Shaping a minibinder for a phage tail assembly protein

How can a small helical protein cover a surface where oily side chains lie among charged and polar ones? This mostly helical site on a phage tail assembly protein from Pseudomonadota mixes methionine, alanine and tyrosine with aspartate, glutamine and lysine. Burying nonpolar groups is generally favorable, but polar groups stripped of water need new partners.

The target sequence: MENKTVTLDQAIQRGDTTITEIQLRKPKAGEMRGLNMTDVVQMDVNALTKLLPRITAPILTEAEIGNMDPADLMQLGSEVSAFLVPKKMAYLIA

The starting binder, of 64 residues: MSEEELVEEIRRVINSPEFEREVKKELNLSDEQAERFVKKLKKLFKKLPAALILFVLYFMKKVQ

Predicted complex (target, then binder):
């Protein structure tokens, strides 16, 4: 299964390391338990802050997500939603 | 209303200057942040329209 790579518009600084790309993988069912699917699909910041550390490489911290550029967070959230709401399931693009 | 008509309406809305102003206000963004946000949303909507329909509709409802 292929991961999705997201290039950040605003790099994350972690000491001497500059993080410009984040790999996302599809969440496993266990990683979604305790989270509200609707909140994740609607890109609720609290839901994404809990989910993204479980499925990103490098692993993002909650502080880094909370300080992330909003456009970059939207891009990450949109790729997560794409994993969870397949194009065919959306029904809307037939 | 067809799904194609819905996608086209959303495309029209996200391309409007009113939408960018509402995004700026709702998210408390600078002019530059809002411009980048909406520019990226337009690009993502071309690739991932299903993933973004719910986000855009939620956001539009929130402004009402």

Every structure and outcome here is a prediction, and none rests on a measurement. All mutations are in the binder, and each mutant is made from the running best and compared with it.

What happens with F37→W, L41→V and F55→Y together? In helix 3, F37 lies against target P70, A71 and M74, and L41 also meets that methionine. In helix 4, F55 touches target M43.

Result: The mutant is predicted to bind much worse, and cannot be placed reliably on the target. Reshaping several nonpolar contacts at once may spoil the fit, though no single mutation can be blamed.

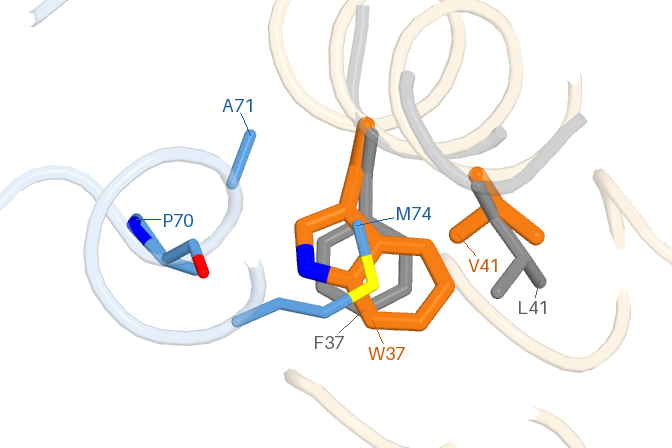
F37→W and L41→V are overlaid on the earlier pose near target P70, A71 and M74, with old side chains gray, new ones orange and target residues blue. Each close-up shows one of several predicted models, with close polar atoms joined by dashes; some don't hold up in repeat predictions, and the text doesn't count them.

How do S30→T and A51→P fare? The loop residue S30 has no steady partner on the target, while A51 in helix 4 touches target S81 and A82.

Result: The pair is disfavored by the calculation. Its position on the target is uncertain, so contacts cannot explain the outcome.

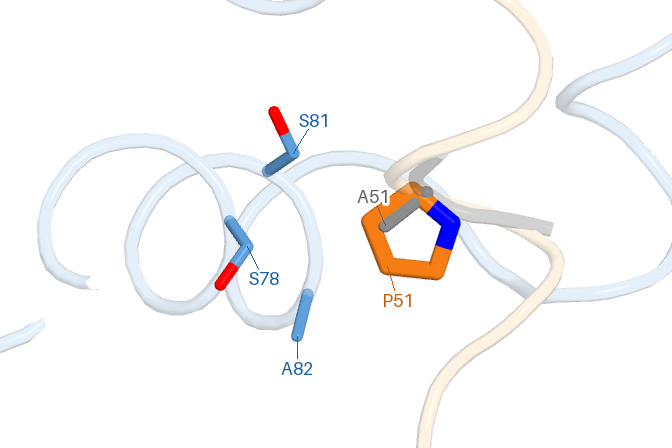
A51→P is shown with target S78, S81 and A82.

What follows from I10→V in helix 1 and L57→K in helix 4? Neither original residue makes lasting contact with the target.

Result: This mutant is expected to be a much stronger binder and becomes the running best. V10 stays out of contact, while K57 reaches target A94. Binder A50 gains target Y91, and binder A51 shifts from target S81 and A82 to S78. Lysine may suit an interface edge, offering a carbon chain for contact and a charged tip to water, but the two mutations' effects cannot be separated.

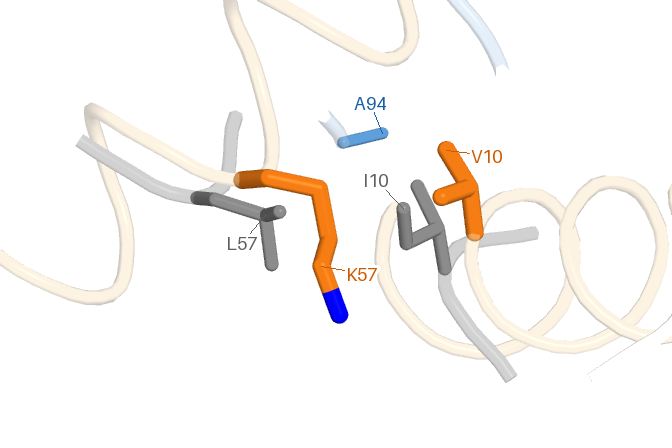
L57→K and I10→V are shown with target A94.

What do K40→L and A50→F do? K40 in helix 3 forms salt bridges with target D9 and D72, rests against target A71, M74 and Q75, and hydrogen-bonds to that glutamine. A50 in helix 4 touches target K87 and Y91.

Result: The combination is predicted to be very harmful, and no dependable binding arrangement emerges. Leucine cannot supply lysine's charge or side-chain hydrogen bond, a plausible cause, although the bulky phenylalanine may contribute.

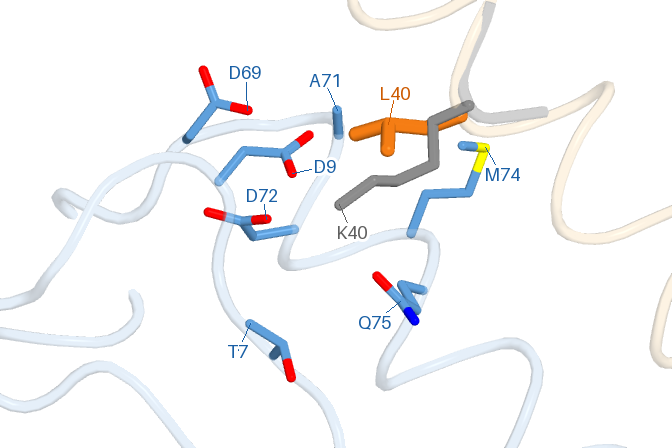
K40→L is overlaid on the earlier pose among target residues including D9, D72 and Q75.

What does A51→P do alone, in the present background? Here A51 touches target S78.

Result: The mutation is predicted to be helpful and is carried forward. P51 covers target S78, S81 and A82, although binder K40 loses its salt bridge to target D72. Proline is often accommodated near the start of a helix, and its ring probably adds useful contact. The earlier setback may therefore reflect S30→T or the different background.

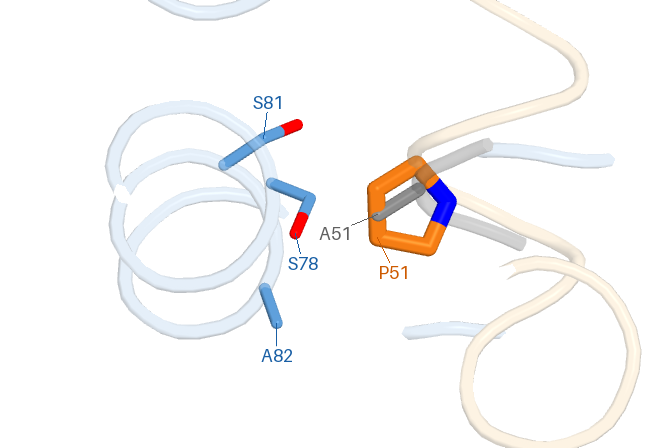
A51→P appears beside target S78, S81 and A82.

How does the design respond to E3→V, A50→L and L52→G? E3 in helix 1 touches target Y91. In helix 4, A50 meets target K87 and Y91, and L52 meets target M74.

Result: The calculation strongly disfavors this mutant and leaves its placement unresolved. Glycine removes a nonpolar side chain and tends to loosen helices, making L52→G a reasonable but unproven suspect.

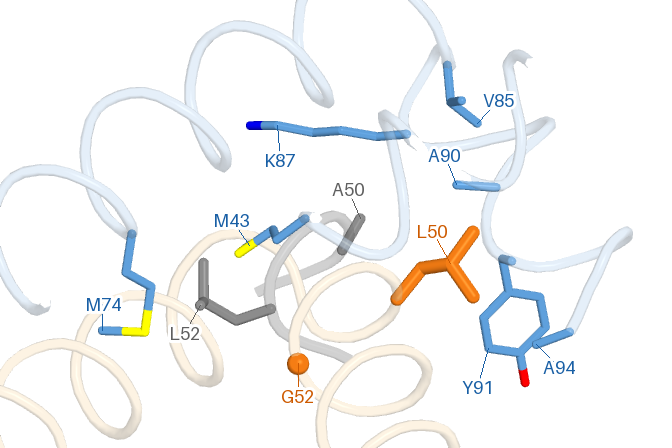
A50→L and L52→G are shown with target residues including M74, K87 and Y91.

What is the effect of L29→F? This loop leucine rests on target P70.

Result: The mutant is expected to be a much weaker binder. F29 still touches target P70, while binder L44 gains target M74 and binder L52 gains target S78. These contacts do not explain the decline.

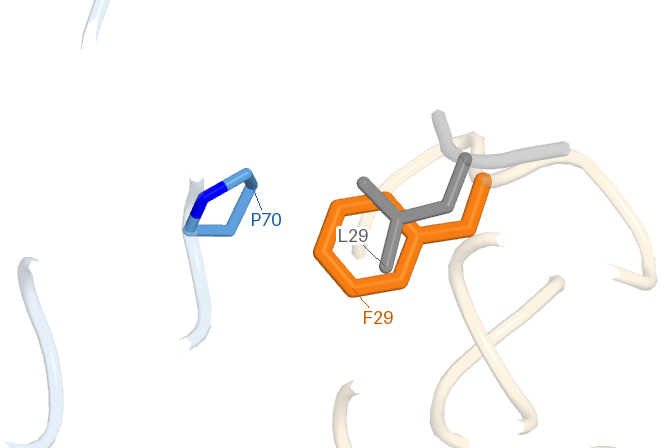
L29→F is shown beside target P70.

What comes of P51→A with L54→Y? In helix 4, P51 touches target S78, S81 and A82, and L54 sits against target A90, I93 and A94.

Result: Predicted binding is much worse. A51 loses target S78, and Y54 exchanges target A94 for Q42. Binder A50 loses target Y91, although binder K40 regains its salt bridge to target D72. A large ring with a hydroxyl may fit this nonpolar patch poorly, and giving up the proline probably costs something too.

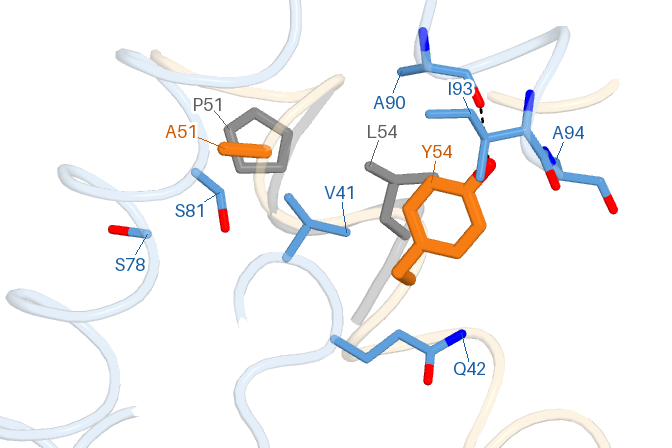
L54→Y and P51→A are shown with target residues including Q42, S78, S81, A90 and I93.

How do L41→R, P49→A and K57→S fare together? L41 contacts target M74, whereas P49 in helix 4 only grazes target Y91, and K57 now just brushes target A94.

Result: The set is strongly disfavored by the calculation, which finds no convincing way to seat it. Putting a charge against methionine may be costly, but the other mutations could also matter.

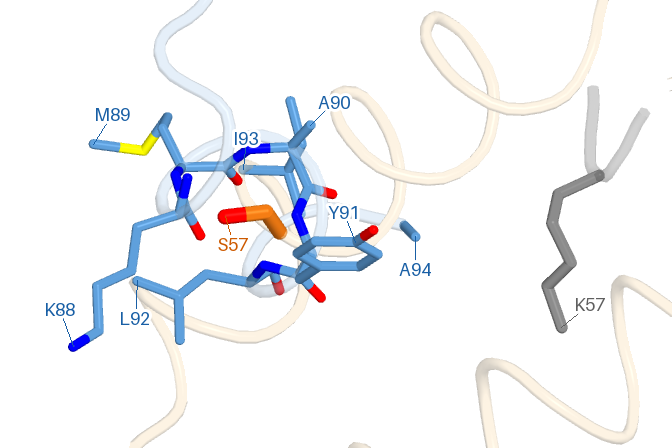
K57→S is overlaid on the earlier pose with target residues K88 through A94.

What happens with L41→M, L54→I and Y58→N? L41 touches target M74, L54 touches target A90, I93 and A94, and Y58 in helix 4 touches target Q42.

Result: The mutant is predicted to bind better and becomes the running best. M41 and N58 keep their predecessors' partners. I54 retains target A90 and I93 and trades target A94 for V41 and Q42. Binder K40 recovers its salt bridge to target D72, while binder A50 loses target Y91. Flexible methionine and branched isoleucine may fit more closely, and asparagine may suit its glutamine neighbor, but the credit belongs to the set.

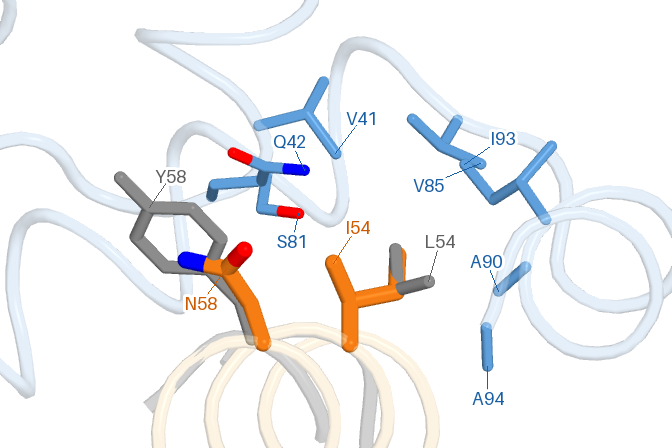
L54→I and Y58→N are shown with target residues including V41, Q42, A90 and I93.

What do M1→S, L29→F and A50→L do? M1, at the start of the chain, has no regular target contact. L29 meets target P70, and A50 meets target K87.

Result: Predicted binding is about the same, so the running best stands. S1 stays free, F29 keeps target P70, and L50 adds target A90. Binder L6, F37 and K40 lose target Y91, A71 and D72, respectively. The earlier penalty for L29→F is not apparent, perhaps because the background or accompanying mutations offset it.

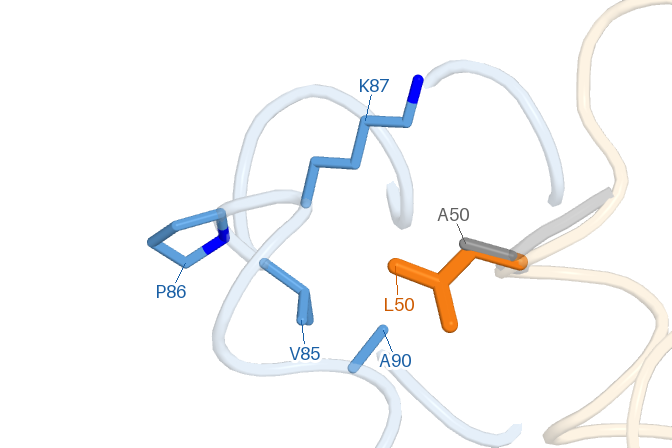
A50→L is shown with target V85, P86, K87 and A90.

What about E3→I paired with A50→L? E3 lies against target Y91, and A50 against target K87.

Result: This pair is predicted to be harmful. I3 only skims target A94, L50 moves to target A90, and binder L6, V7 and I53 all lose target Y91. Loss of the cluster around that tyrosine is a likely reason.

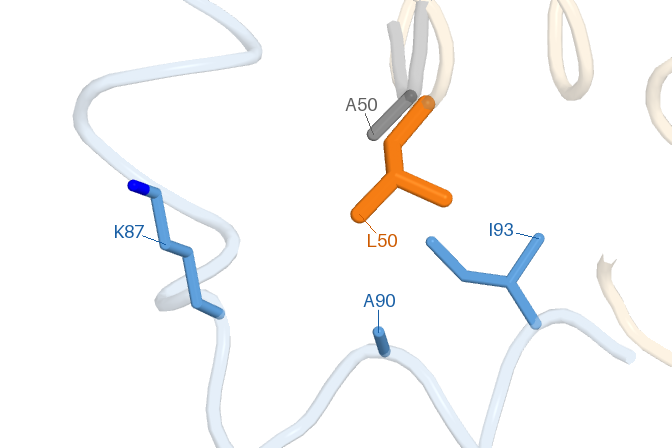
A50→L appears with target K87, A90 and I93.

How does E3→I fare with R11→Q and L29→F? E3 touches target Y91, R11 in helix 1 has no consistent target partner, and L29 touches target P70.

Result: The calculation shows no clear preference, and the mutations are not kept. I3 and F29 preserve the original contacts, and Q11 makes none. Binder A50 gains target Y91 as binder L6 and V7 lose it, and binder F37 loses target A71. The tyrosine remains partly covered, which may be enough.

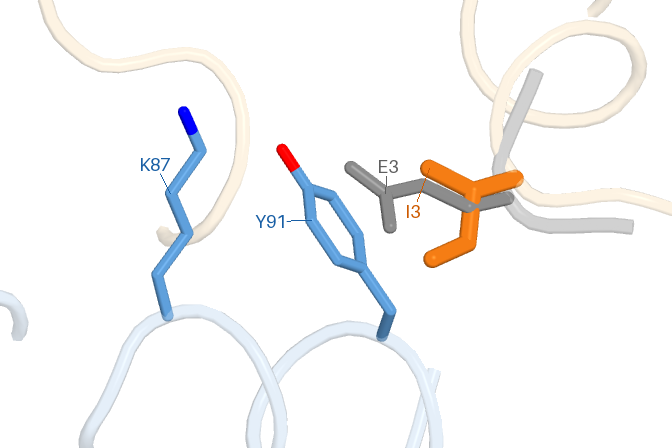
E3→I is shown with target K87 and Y91.

What does E3→I do by itself, replacing the glutamate that rests on target Y91?

Result: It is predicted to be harmless but brings no gain, leaving the running best unchanged. I3 still touches target Y91, which binder A50 gains and binder L6 loses. This contact apparently needs no charge. The decline with E3→I and A50→L thus points to the leucine, at least in that pairing.

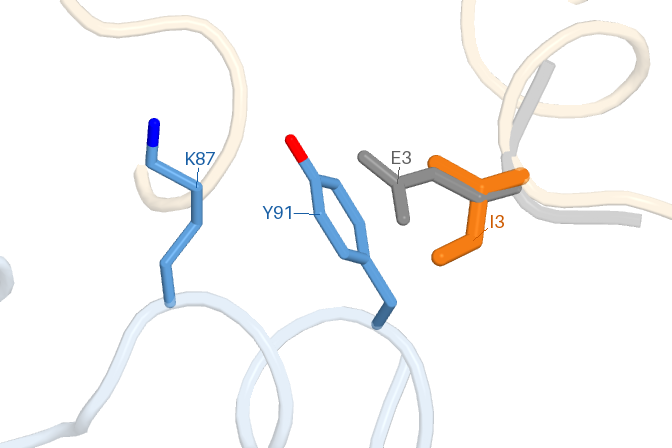
E3→I appears alongside target K87 and Y91.

What follows from F37→H, P51→A and N58→A? F37 covers target P70, A71 and M74, P51 meets target S78, S81 and A82, and N58 meets target Q42.

Result: A much weaker binder is expected, with no trustworthy model of the complex. Histidine may be too polar for the patch under F37, and the two alanines offer less contact surface, but their shares are unknown.

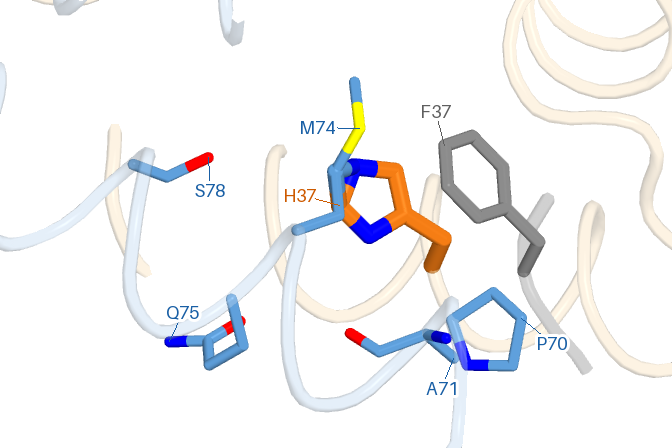
F37→H is shown with target P70, A71, M74, Q75 and S78.

How do R36→E and F55→W fare? R36 in helix 3 forms a salt bridge with target D69, and F55 lies on target M43.

Result: The mutant is predicted to bind worse. E36 loses the salt bridge and merely grazes target A71, W55 keeps target M43, and binder V7 loses target Y91. Reversing the charge near an aspartate is a likely cause, though the larger ring may contribute.

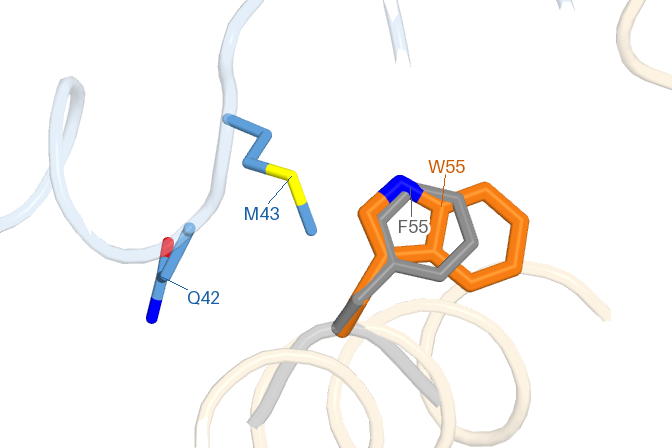
F55→W is shown with target Q42 and M43.

What is the effect of L48→Q? This loop leucine rests against target S78 and E79.

Result: The mutant is expected to bind about equally well and is not carried forward. Q48 makes only glancing contact with target S78, E79 and A82. Binder F37 loses target A71, and binder K40 loses its salt bridge to target D72. Close nonpolar contact at position 48 seems dispensable.

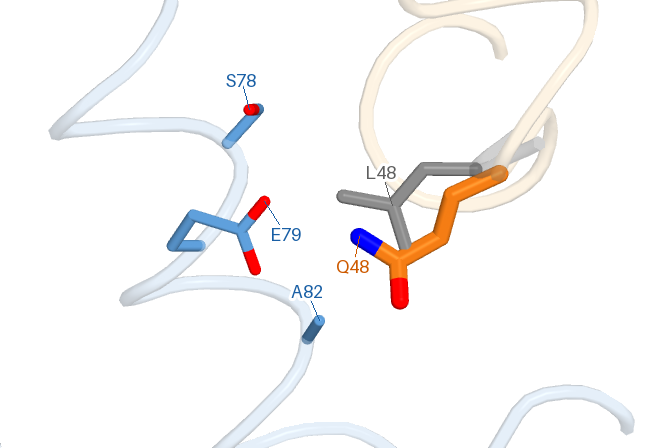
L48→Q is shown with target S78, E79 and A82.

The best design overall carries I10→V, L41→M, A51→P, L54→I, L57→K and Y58→N. It is predicted to bind much better than the starting design, and its interface is modelled with confidence.

Its sequence: MSEEELVEEVRRVINSPEFEREVKKELNLSDEQAERFVKKMKKLFKKLPAPLIIFVKNFMKKVQ

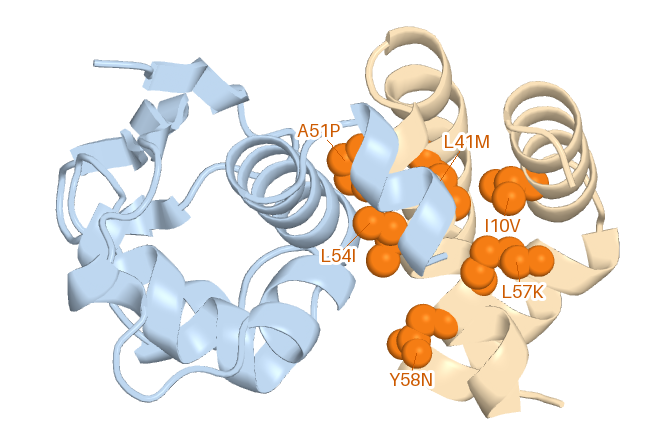
The final complex shows the target in pale blue and the binder in pale orange, with side chains that differ from the start as orange spheres.

What, then, does this target want? The predictions favor a nonpolar center, with binder F37, M41 and L52 around target M74, flanked by positive charges: binder R36 for target D69, and binder K40 for target D9, Q75 and, less consistently, D72. In helix 4 they favor proline at 51 against target S78, S81 and A82. The preferred combinations also place an aliphatic side chain at 54 against target V41, Q42, A90 and I93, phenylalanine at 55 on target M43, lysine at 57 by target A94, and asparagine at 58 by target Q42. Binder positions 3, 6, 7 and 53 supply cover for target Y91.

The predictions disfavor mutants that remove those helix 3 charges, put polar residues or glycine in the nonpolar center, install tyrosine at 54, or uncover target Y91, although each of these lessons comes from combined mutations. Larger side chains at binder positions 29 and 50 are risky and appear to depend on context, while position 3 tolerates isoleucine and position 48 tolerates glutamine.